# Mutating a nanobody against GlpE

The nanobody covered a patch of helix, loop and strand on the bacterial thiosulfate sulfurtransferase GlpE, where a proline and nearby nonpolar residues lay among charged side chains.

Target sequence: MAKNHSPRFLEIVNSAKSRVPECTVQDVKSRRDKGEEFILIDVREDKEFNKGRIPGAIHLGKGIIERDVEQLVPDTSTLLILYCGGGFRSALAADNLQTMGYTNVISMDGGFSGWKSADYEIETE

Starting nanobody: QLQLVESGGGLVQAGGSMRLSCAASRNVNDYIVGWHRQAPGKQRELVAKIFREFTNYADSVKGRFTISRDNTKNTVYLQMNSLKVEDTAVYYCAAVPRGSRDPYWGQGTQVTVSS

Modelled complex:
Amino acid sequence: MAKNHSPRFLEIVNSAKSRVPECTVQDVKSRRDKGEEFILIDVREDKEFNKGRIPGAIHLGKGIIERDVEQLVPDTSTLLILYCGGGFRSALAADNLQTMGYTNVISMDGGFSGWKSADYEIETE
Amino acid sequence: QLQLVESGGGLVQAGGSMRLSCAASRNVNDYIVGWHRQAPGKQRELVAKIFREFTNYADSVKGRFTISRDNTKNTVYLQMNSLKVEDTAVYYCAAVPRGSRDPYWGQGTQVTVSS
Repeated sequence: MAKNHSPRFLEIVNSAKSRVPECTVQDVKSRRDKGEEFILIDVREDKEFNKGRIPGAIHLGKGIIERDVEQLVPDTSTLLILYCGGGFRSALAADNLQTMGYTNVISMDGGFSGWKSADYEIETE
Repeated sequence: QLQLVESGGGLVQAGGSMRLSCAASRNVNDYIVGWHRQAPGKQRELVAKIFREFTNYADSVKGRFTISRDNTKNTVYLQMNSLKVEDTAVYYCAAVPRGSRDPYWGQGTQVTVSS
């Protein structure tokens, strides 16, 4: 049991996961290695992002992404891959962006923790 | 209006295999299609989902279940291998259009795994 999430939080996350496509950290790594075009969004808190992130990720915290995403990504057909620490916050965010008309939003299951566990490159500083 | 019809359930011995089918009345490639199950006395749970090339599985079925799609037949399959008594449940197919929170559900098909 890697996470001690409250039952009510898990309930909304699992509901969101039933409506949201999810990819793996390996899928994202493969897409990057092949030079595929997509926008990678880190939805974690400022402190988490500042400590380290996936290279090339745009920071747009879970608390503000619905308000601010259209300014950064006005084309709602753009491939967006969202990640957080483990794939929970990003599933919630992806669910909301879908209802806002973003048609190509994917949550990365495993999140930044999974990325680090795979020994993939990270950015710091 | 989307209609989903499950088939393929029945009785199987532990360690056996079974394939469920979810026939859709139209193409569902742009839907999130999931297999859910409800065991007696338990809440319904998502066990597998597919969207285009992306597949995801509950931890309890990883390595044993495989979800797949045949777009020429508008059908999503759940291949269940190494079945356990704990897999006994009514299995439901659900399809969710992108941006919707209103899934379409099939009628369910009973899977019973005997020891």

Residues are numbered sequentially along each chain, not by an antibody scheme. All structures and outcomes here came from computation, and none was measured in an assay.

Binder I32, K49 and F51 gathered around target residues K17 to E22, while binder E53 and R101 formed salt bridges with target R31 and D95, respectively. Each variant was compared with the reference, the best design up to that point.

## F to Y at position 54

In CDR2, F54 rested against target C23 and I106. The variant showed improved predicted binding and became the reference. Tyrosine kept both contacts, reached target E22 and hydrogen-bonded to target R31. Its hydroxyl probably added a polar anchor without sacrificing the ring's packing.

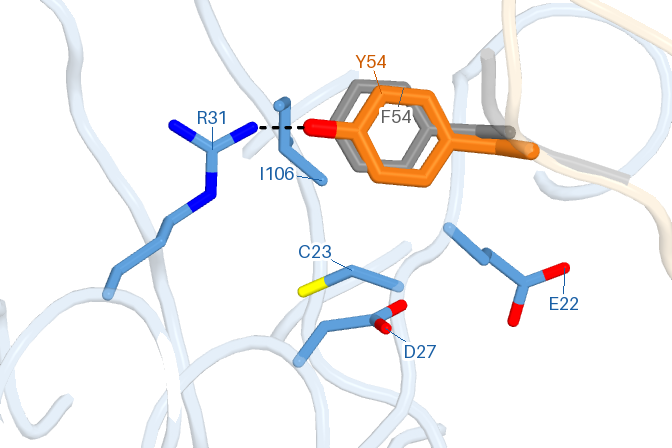
F (gray) to Y (orange) at position 54, with target E22, C23, R31 and I106 (blue). In every panel, a dashed line is a polar contact in that particular model; the text follows the consensus of the predictions, so the two can differ.

## K to Y at 49, F to I at 51, R to V at 98

In CDR2, K49 hydrogen-bonded to the target backbone at K17 and V20 and paired with E22. F51 and CDR3 residue R98 touched target P21, and R98 also bonded to target Q98 and V105. The variant was predicted to grip far more loosely than the reference. It could not be placed reliably on the target. Losing the lysine's network was a plausible cause, although no mutation was isolated.

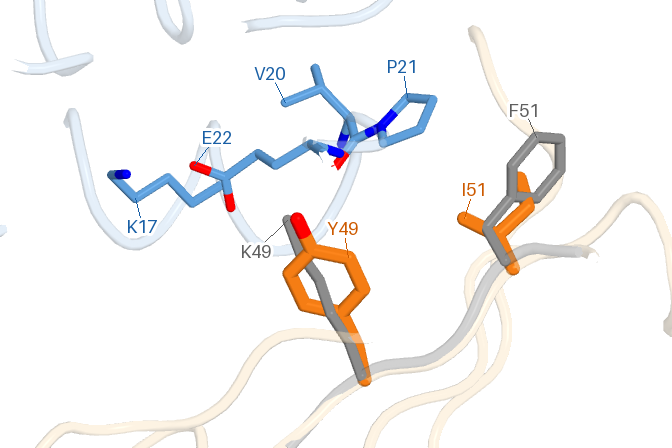
K to Y at 49 and F to I at 51, overlaid on the reference pose beside target K17, V20, P21 and E22.

## I to Y at 32, F to V at 51, S to D at 100

I32 in CDR1 lay against target R19, V20 and P21, F51 touched that same proline, and S100 in CDR3 grazed the arginine. The predicted outcome was a large loss of affinity. No dependable binding geometry emerged, perhaps because two neighbors of the proline were reshaped at once.

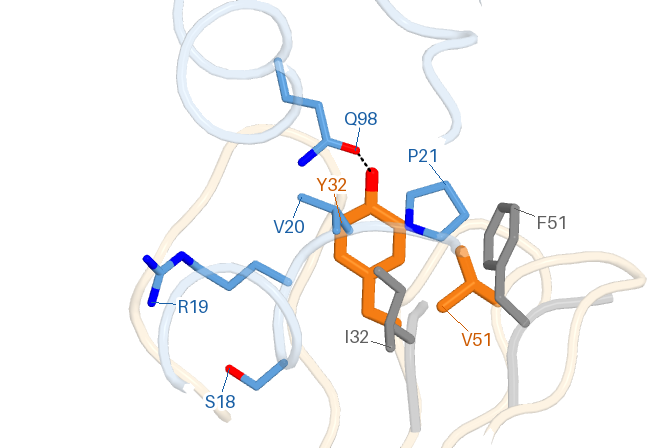
I to Y at 32 and F to V at 51, with target R19, V20 and P21.

## N to H at position 56

N56 in CDR2 leaned on target E22. Histidine made for a worse binder in the prediction. It kept that contact and hydrogen-bonded to target D109, but binder Y54 traded its packing on target E22 and C23 for R31. The neighbor's disturbance may have outweighed the new bond.

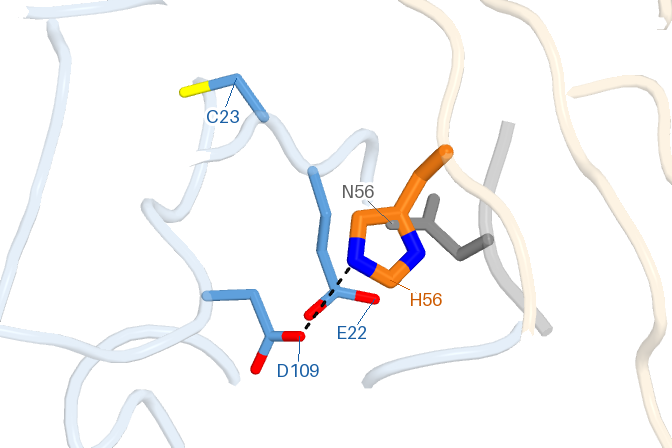
N to H at position 56, with target E22, C23 and D109.

## Y to I at position 54

Y54 contacted target E22, C23, R31 and I106. With isoleucine, the modelled hold loosened. Only the I106 contact survived, and binder E53 lost its salt bridge to target R31. The shorter, branched side chain apparently could not span the surface that the ring had covered.

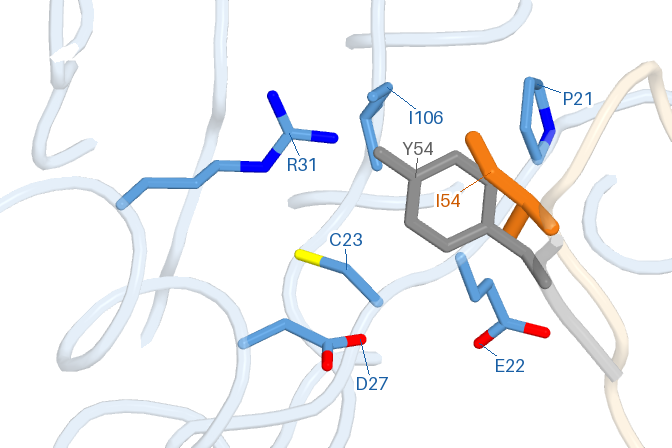
Y to I at position 54, with target E22, C23, R31 and I106.

## R to L at position 98

R98 touched target P21 and hydrogen-bonded to target Q98 and the V105 backbone. The variant was predicted to perform on par with the reference, which was retained. Leucine packed against target P21 and Q98, suggesting that nonpolar contact could stand in for the arginine's bonds.

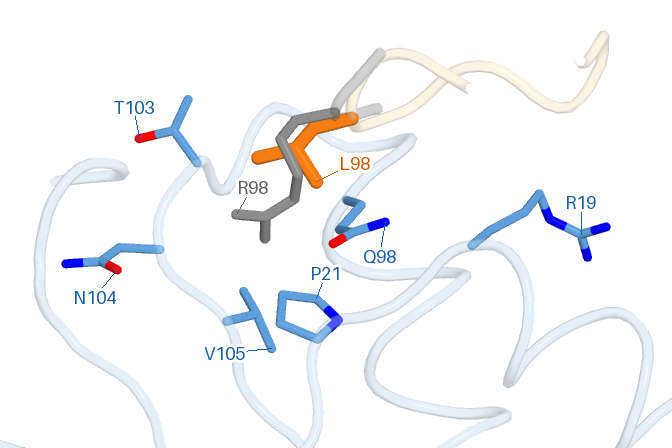
R to L at position 98, with target P21, Q98 and V105.

## G to M at position 99

G99 in CDR3 only brushed target Q98 and T99. The variant showed reduced computed binding. Methionine reached target G101, which did not explain the decline. The loop may have depended on glycine's flexibility.

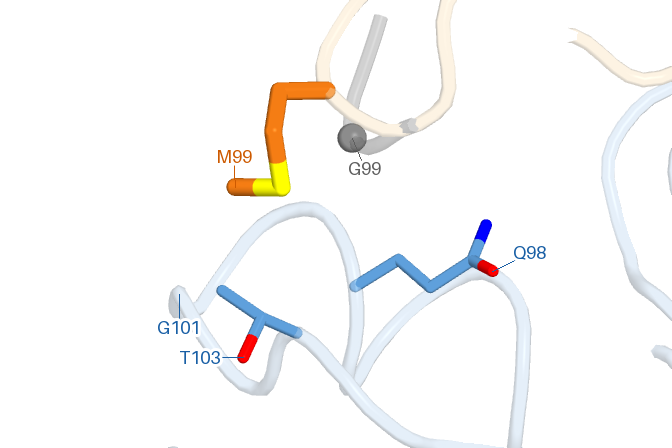
G to M at position 99, with target Q98, G101 and T103.

## I to F at 32, Y to G at 54, N to R at 56

I32 covered target R19 to P21, Y54 spanned target E22, C23, R31 and I106, and N56 met target E22. The expected grip was much looser than that of the reference. The binder's placement became uncertain. Removing the ring at 54 and crowding position 32 could both have contributed.

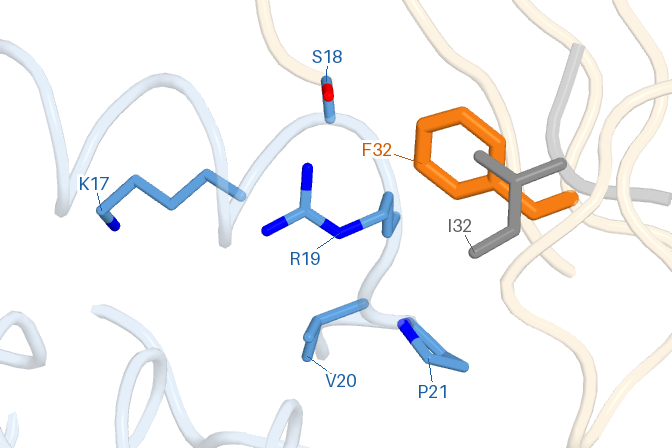
I to F at position 32, with target R19, V20 and P21.

## K to Y at 49, V to M at 96, R to W at 98

K49 held target E22 and the nearby backbone, V96 in CDR3 touched target R19, and R98 met target P21, Q98 and V105. The prediction was a steep loss of affinity, with no trustworthy arrangement of the complex. Both variants lacking K49 thus fared badly, which implicated the lysine without proving it responsible.

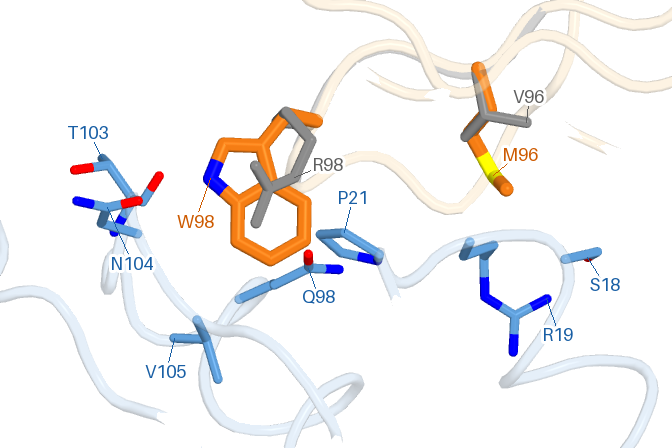
R to W at 98 and V to M at 96, overlaid on the reference pose beside target R19, P21 and Q98.

## N to L at 56, V to L at 96, G to Y at 99

N56 and V96 touched target E22 and R19, respectively, while G99 skimmed target Q98 and T99. Together the mutations made for a far worse predicted binder. Both leucines kept the old contacts and L56 reached target D109, but Y99 found no stable partner and binder Y54 left target E22. Replacing the glycine may again have been costly.

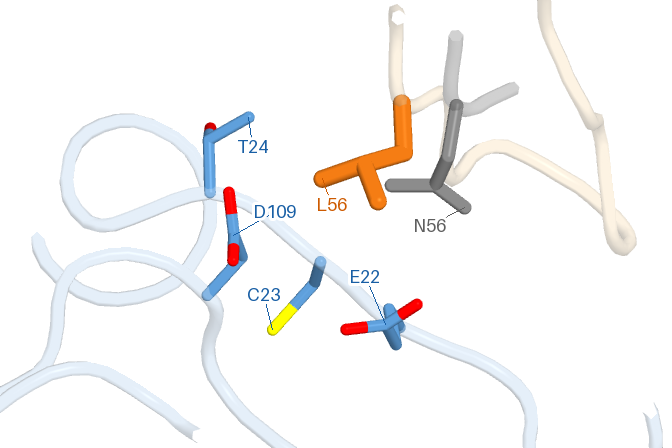
N to L at position 56, with target E22 and D109.

## N to D at position 29

N29 in CDR1 had no lasting contact with the target. With aspartate, the computed hold was essentially unchanged, and the reference stood. D29 also lacked a partner, so its charge was probably too distant to matter.

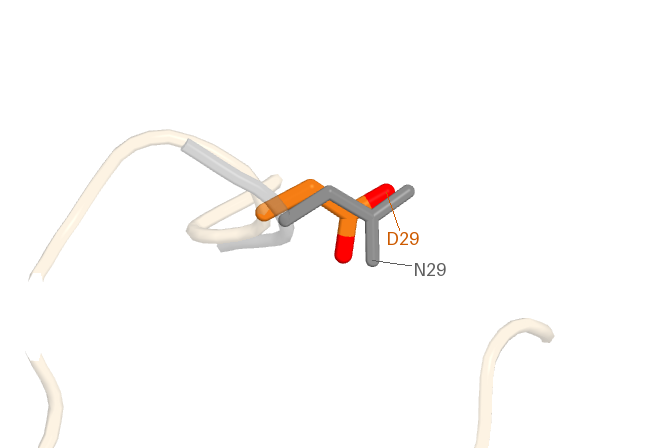
N to D at position 29, with no target residue near enough to draw.

## I to L at position 32

I32 sat against target R19, V20 and P21. The variant was predicted to outperform the reference and replaced it. Leucine touched the same three residues, while binder R52 gained a hydrogen bond to target N104. Moving the side chain's branch point without changing its size may have let the loops settle better.

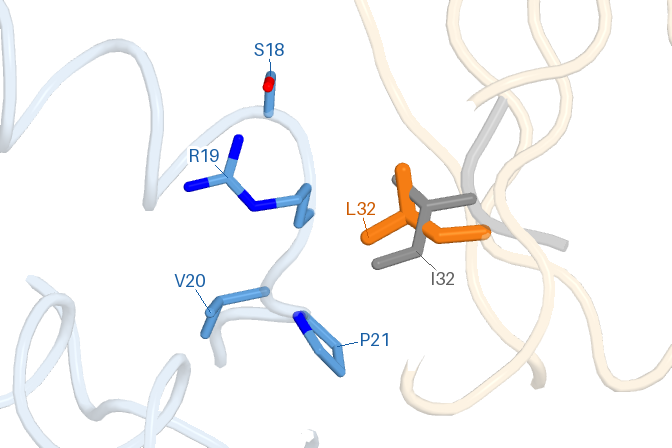
I to L at position 32, with target R19, V20 and P21.

## Y to K at position 54

Y54 lay on target E22, C23 and I106 and bonded to target R31. The variant showed greatly reduced predicted binding. Lysine exchanged these contacts for a salt bridge to target D27, and binder R52 and E53 lost their links to target N104 and R31. One charge pair seemed a poor substitute for aromatic packing.

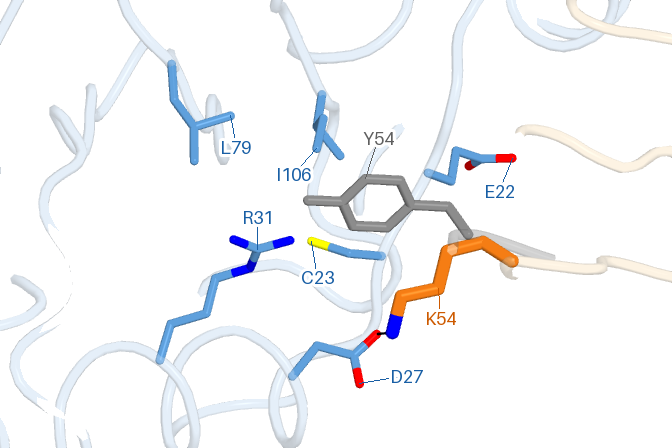
Y to K at position 54, with target C23, D27, R31 and I106.

## F to G at position 51

In this reference, F51 covered target P21 and I106. With glycine, the binder was expected to grip more loosely. G51 made no persistent contact, and binder L32 slipped off target P21, suggesting that the ring had also supported its neighbor's packing.

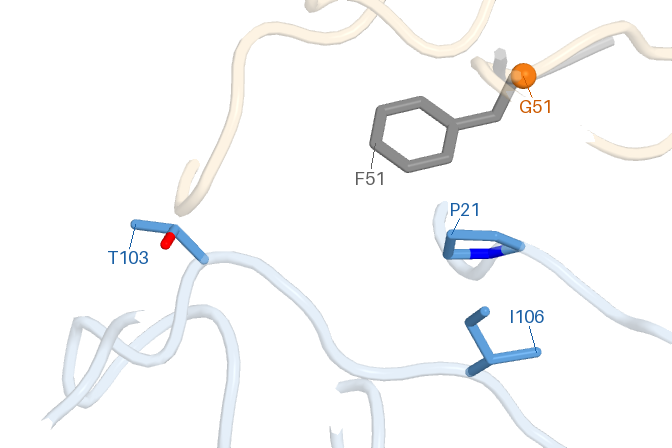
F to G at position 51, with target P21, T103 and I106.

## Y to D at 31, E to D at 53, N to H at 56

Binder Y31 in CDR1 had no stable target partner, E53 paired with target R31, and N56 touched target E22 and bonded to its backbone. The predicted outcome was a gain of affinity, and the variant became the reference.

Binder D31 remained unengaged. D53 kept the salt bridge and added a backbone hydrogen bond to target R31, and H56 bonded to target D109. Binder Y54 now packed against target R31 instead of bonding to it, while binder R101 lost contact with target N96 and T99. Histidine alone had been unfavorable earlier, so its effect may have depended on binder L32 or D53, or the accompanying mutations may have offset its cost.

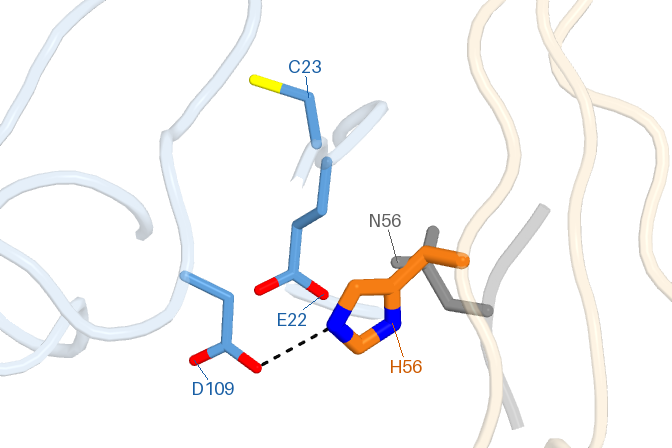
N to H at position 56, with target E22, C23 and D109.

## H to Y at 56, V to I at 96, R to K at 101

H56 engaged target E22 and D109, and V96 grazed target S18. R101 in CDR3 paired with target D95 and lay against the like-charged R19. With these mutations, the predicted hold loosened sharply. The binder shifted: I96 met target R19, Y56 and K101 merely brushed target N14 and T99, and binder R52 and D53 lost their bonds. R52 also approached target R31, possibly adding repulsion. No single mutation could be blamed.

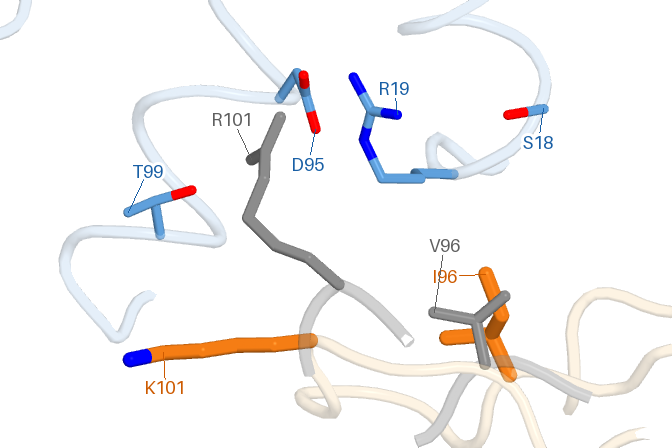
R to K at 101 and V to I at 96, with target S18, R19, D95 and T99.

## L to W at 32, Y to V at 54, H to M at 56

L32 covered target R19 to P21, Y54 touched target C23, R31, L79 and I106, and H56 bonded to target D109. The variant performed far worse than the reference in the prediction. Its orientation was unresolved, so crowding by tryptophan and loss of the CDR2 contacts remained only possible explanations.

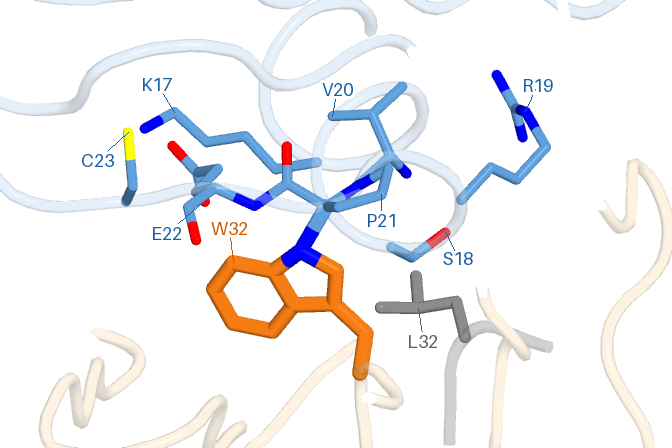
L to W at position 32, with target residues K17 to C23.

## The final design and what the target favors

The best design carried Y to D at position 31, I to L at 32, E to D at 53, F to Y at 54 and N to H at 56. It was predicted to bind far better than the starting nanobody, with a confidently modelled interface.

Final nanobody: QLQLVESGGGLVQAGGSMRLSCAASRNVNDDLVGWHRQAPGKQRELVAKIFRDYTHYADSVKGRFTISRDNTKNTVYLQMNSLKVEDTAVYYCAAVPRGSRDPYWGQGTQVTVSS

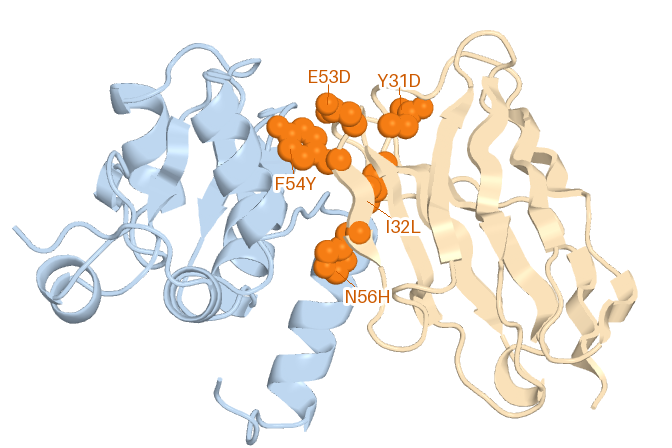
The final complex, with the target pale blue, the binder pale orange and the mutated side chains as orange spheres.

The predictions favored a binder with leucine at 32 and phenylalanine at 51 around target P21, and tyrosine at 54 across target C23, R31 and I106. Polar anchors surrounded this packing: binder K49, R52, D53 and R101 met target E22, N104, R31 and D95, respectively, although none was tested alone. Histidine at 56 reached target D109 but was favored only in combination. Leucine at 98 and aspartate at 29 were tolerated.

The predictions argued against removing the rings at 51 and 54 or putting a large side chain in place of G99. Less directly, combined mutations warned against aromatic residues at 32 and against giving up K49.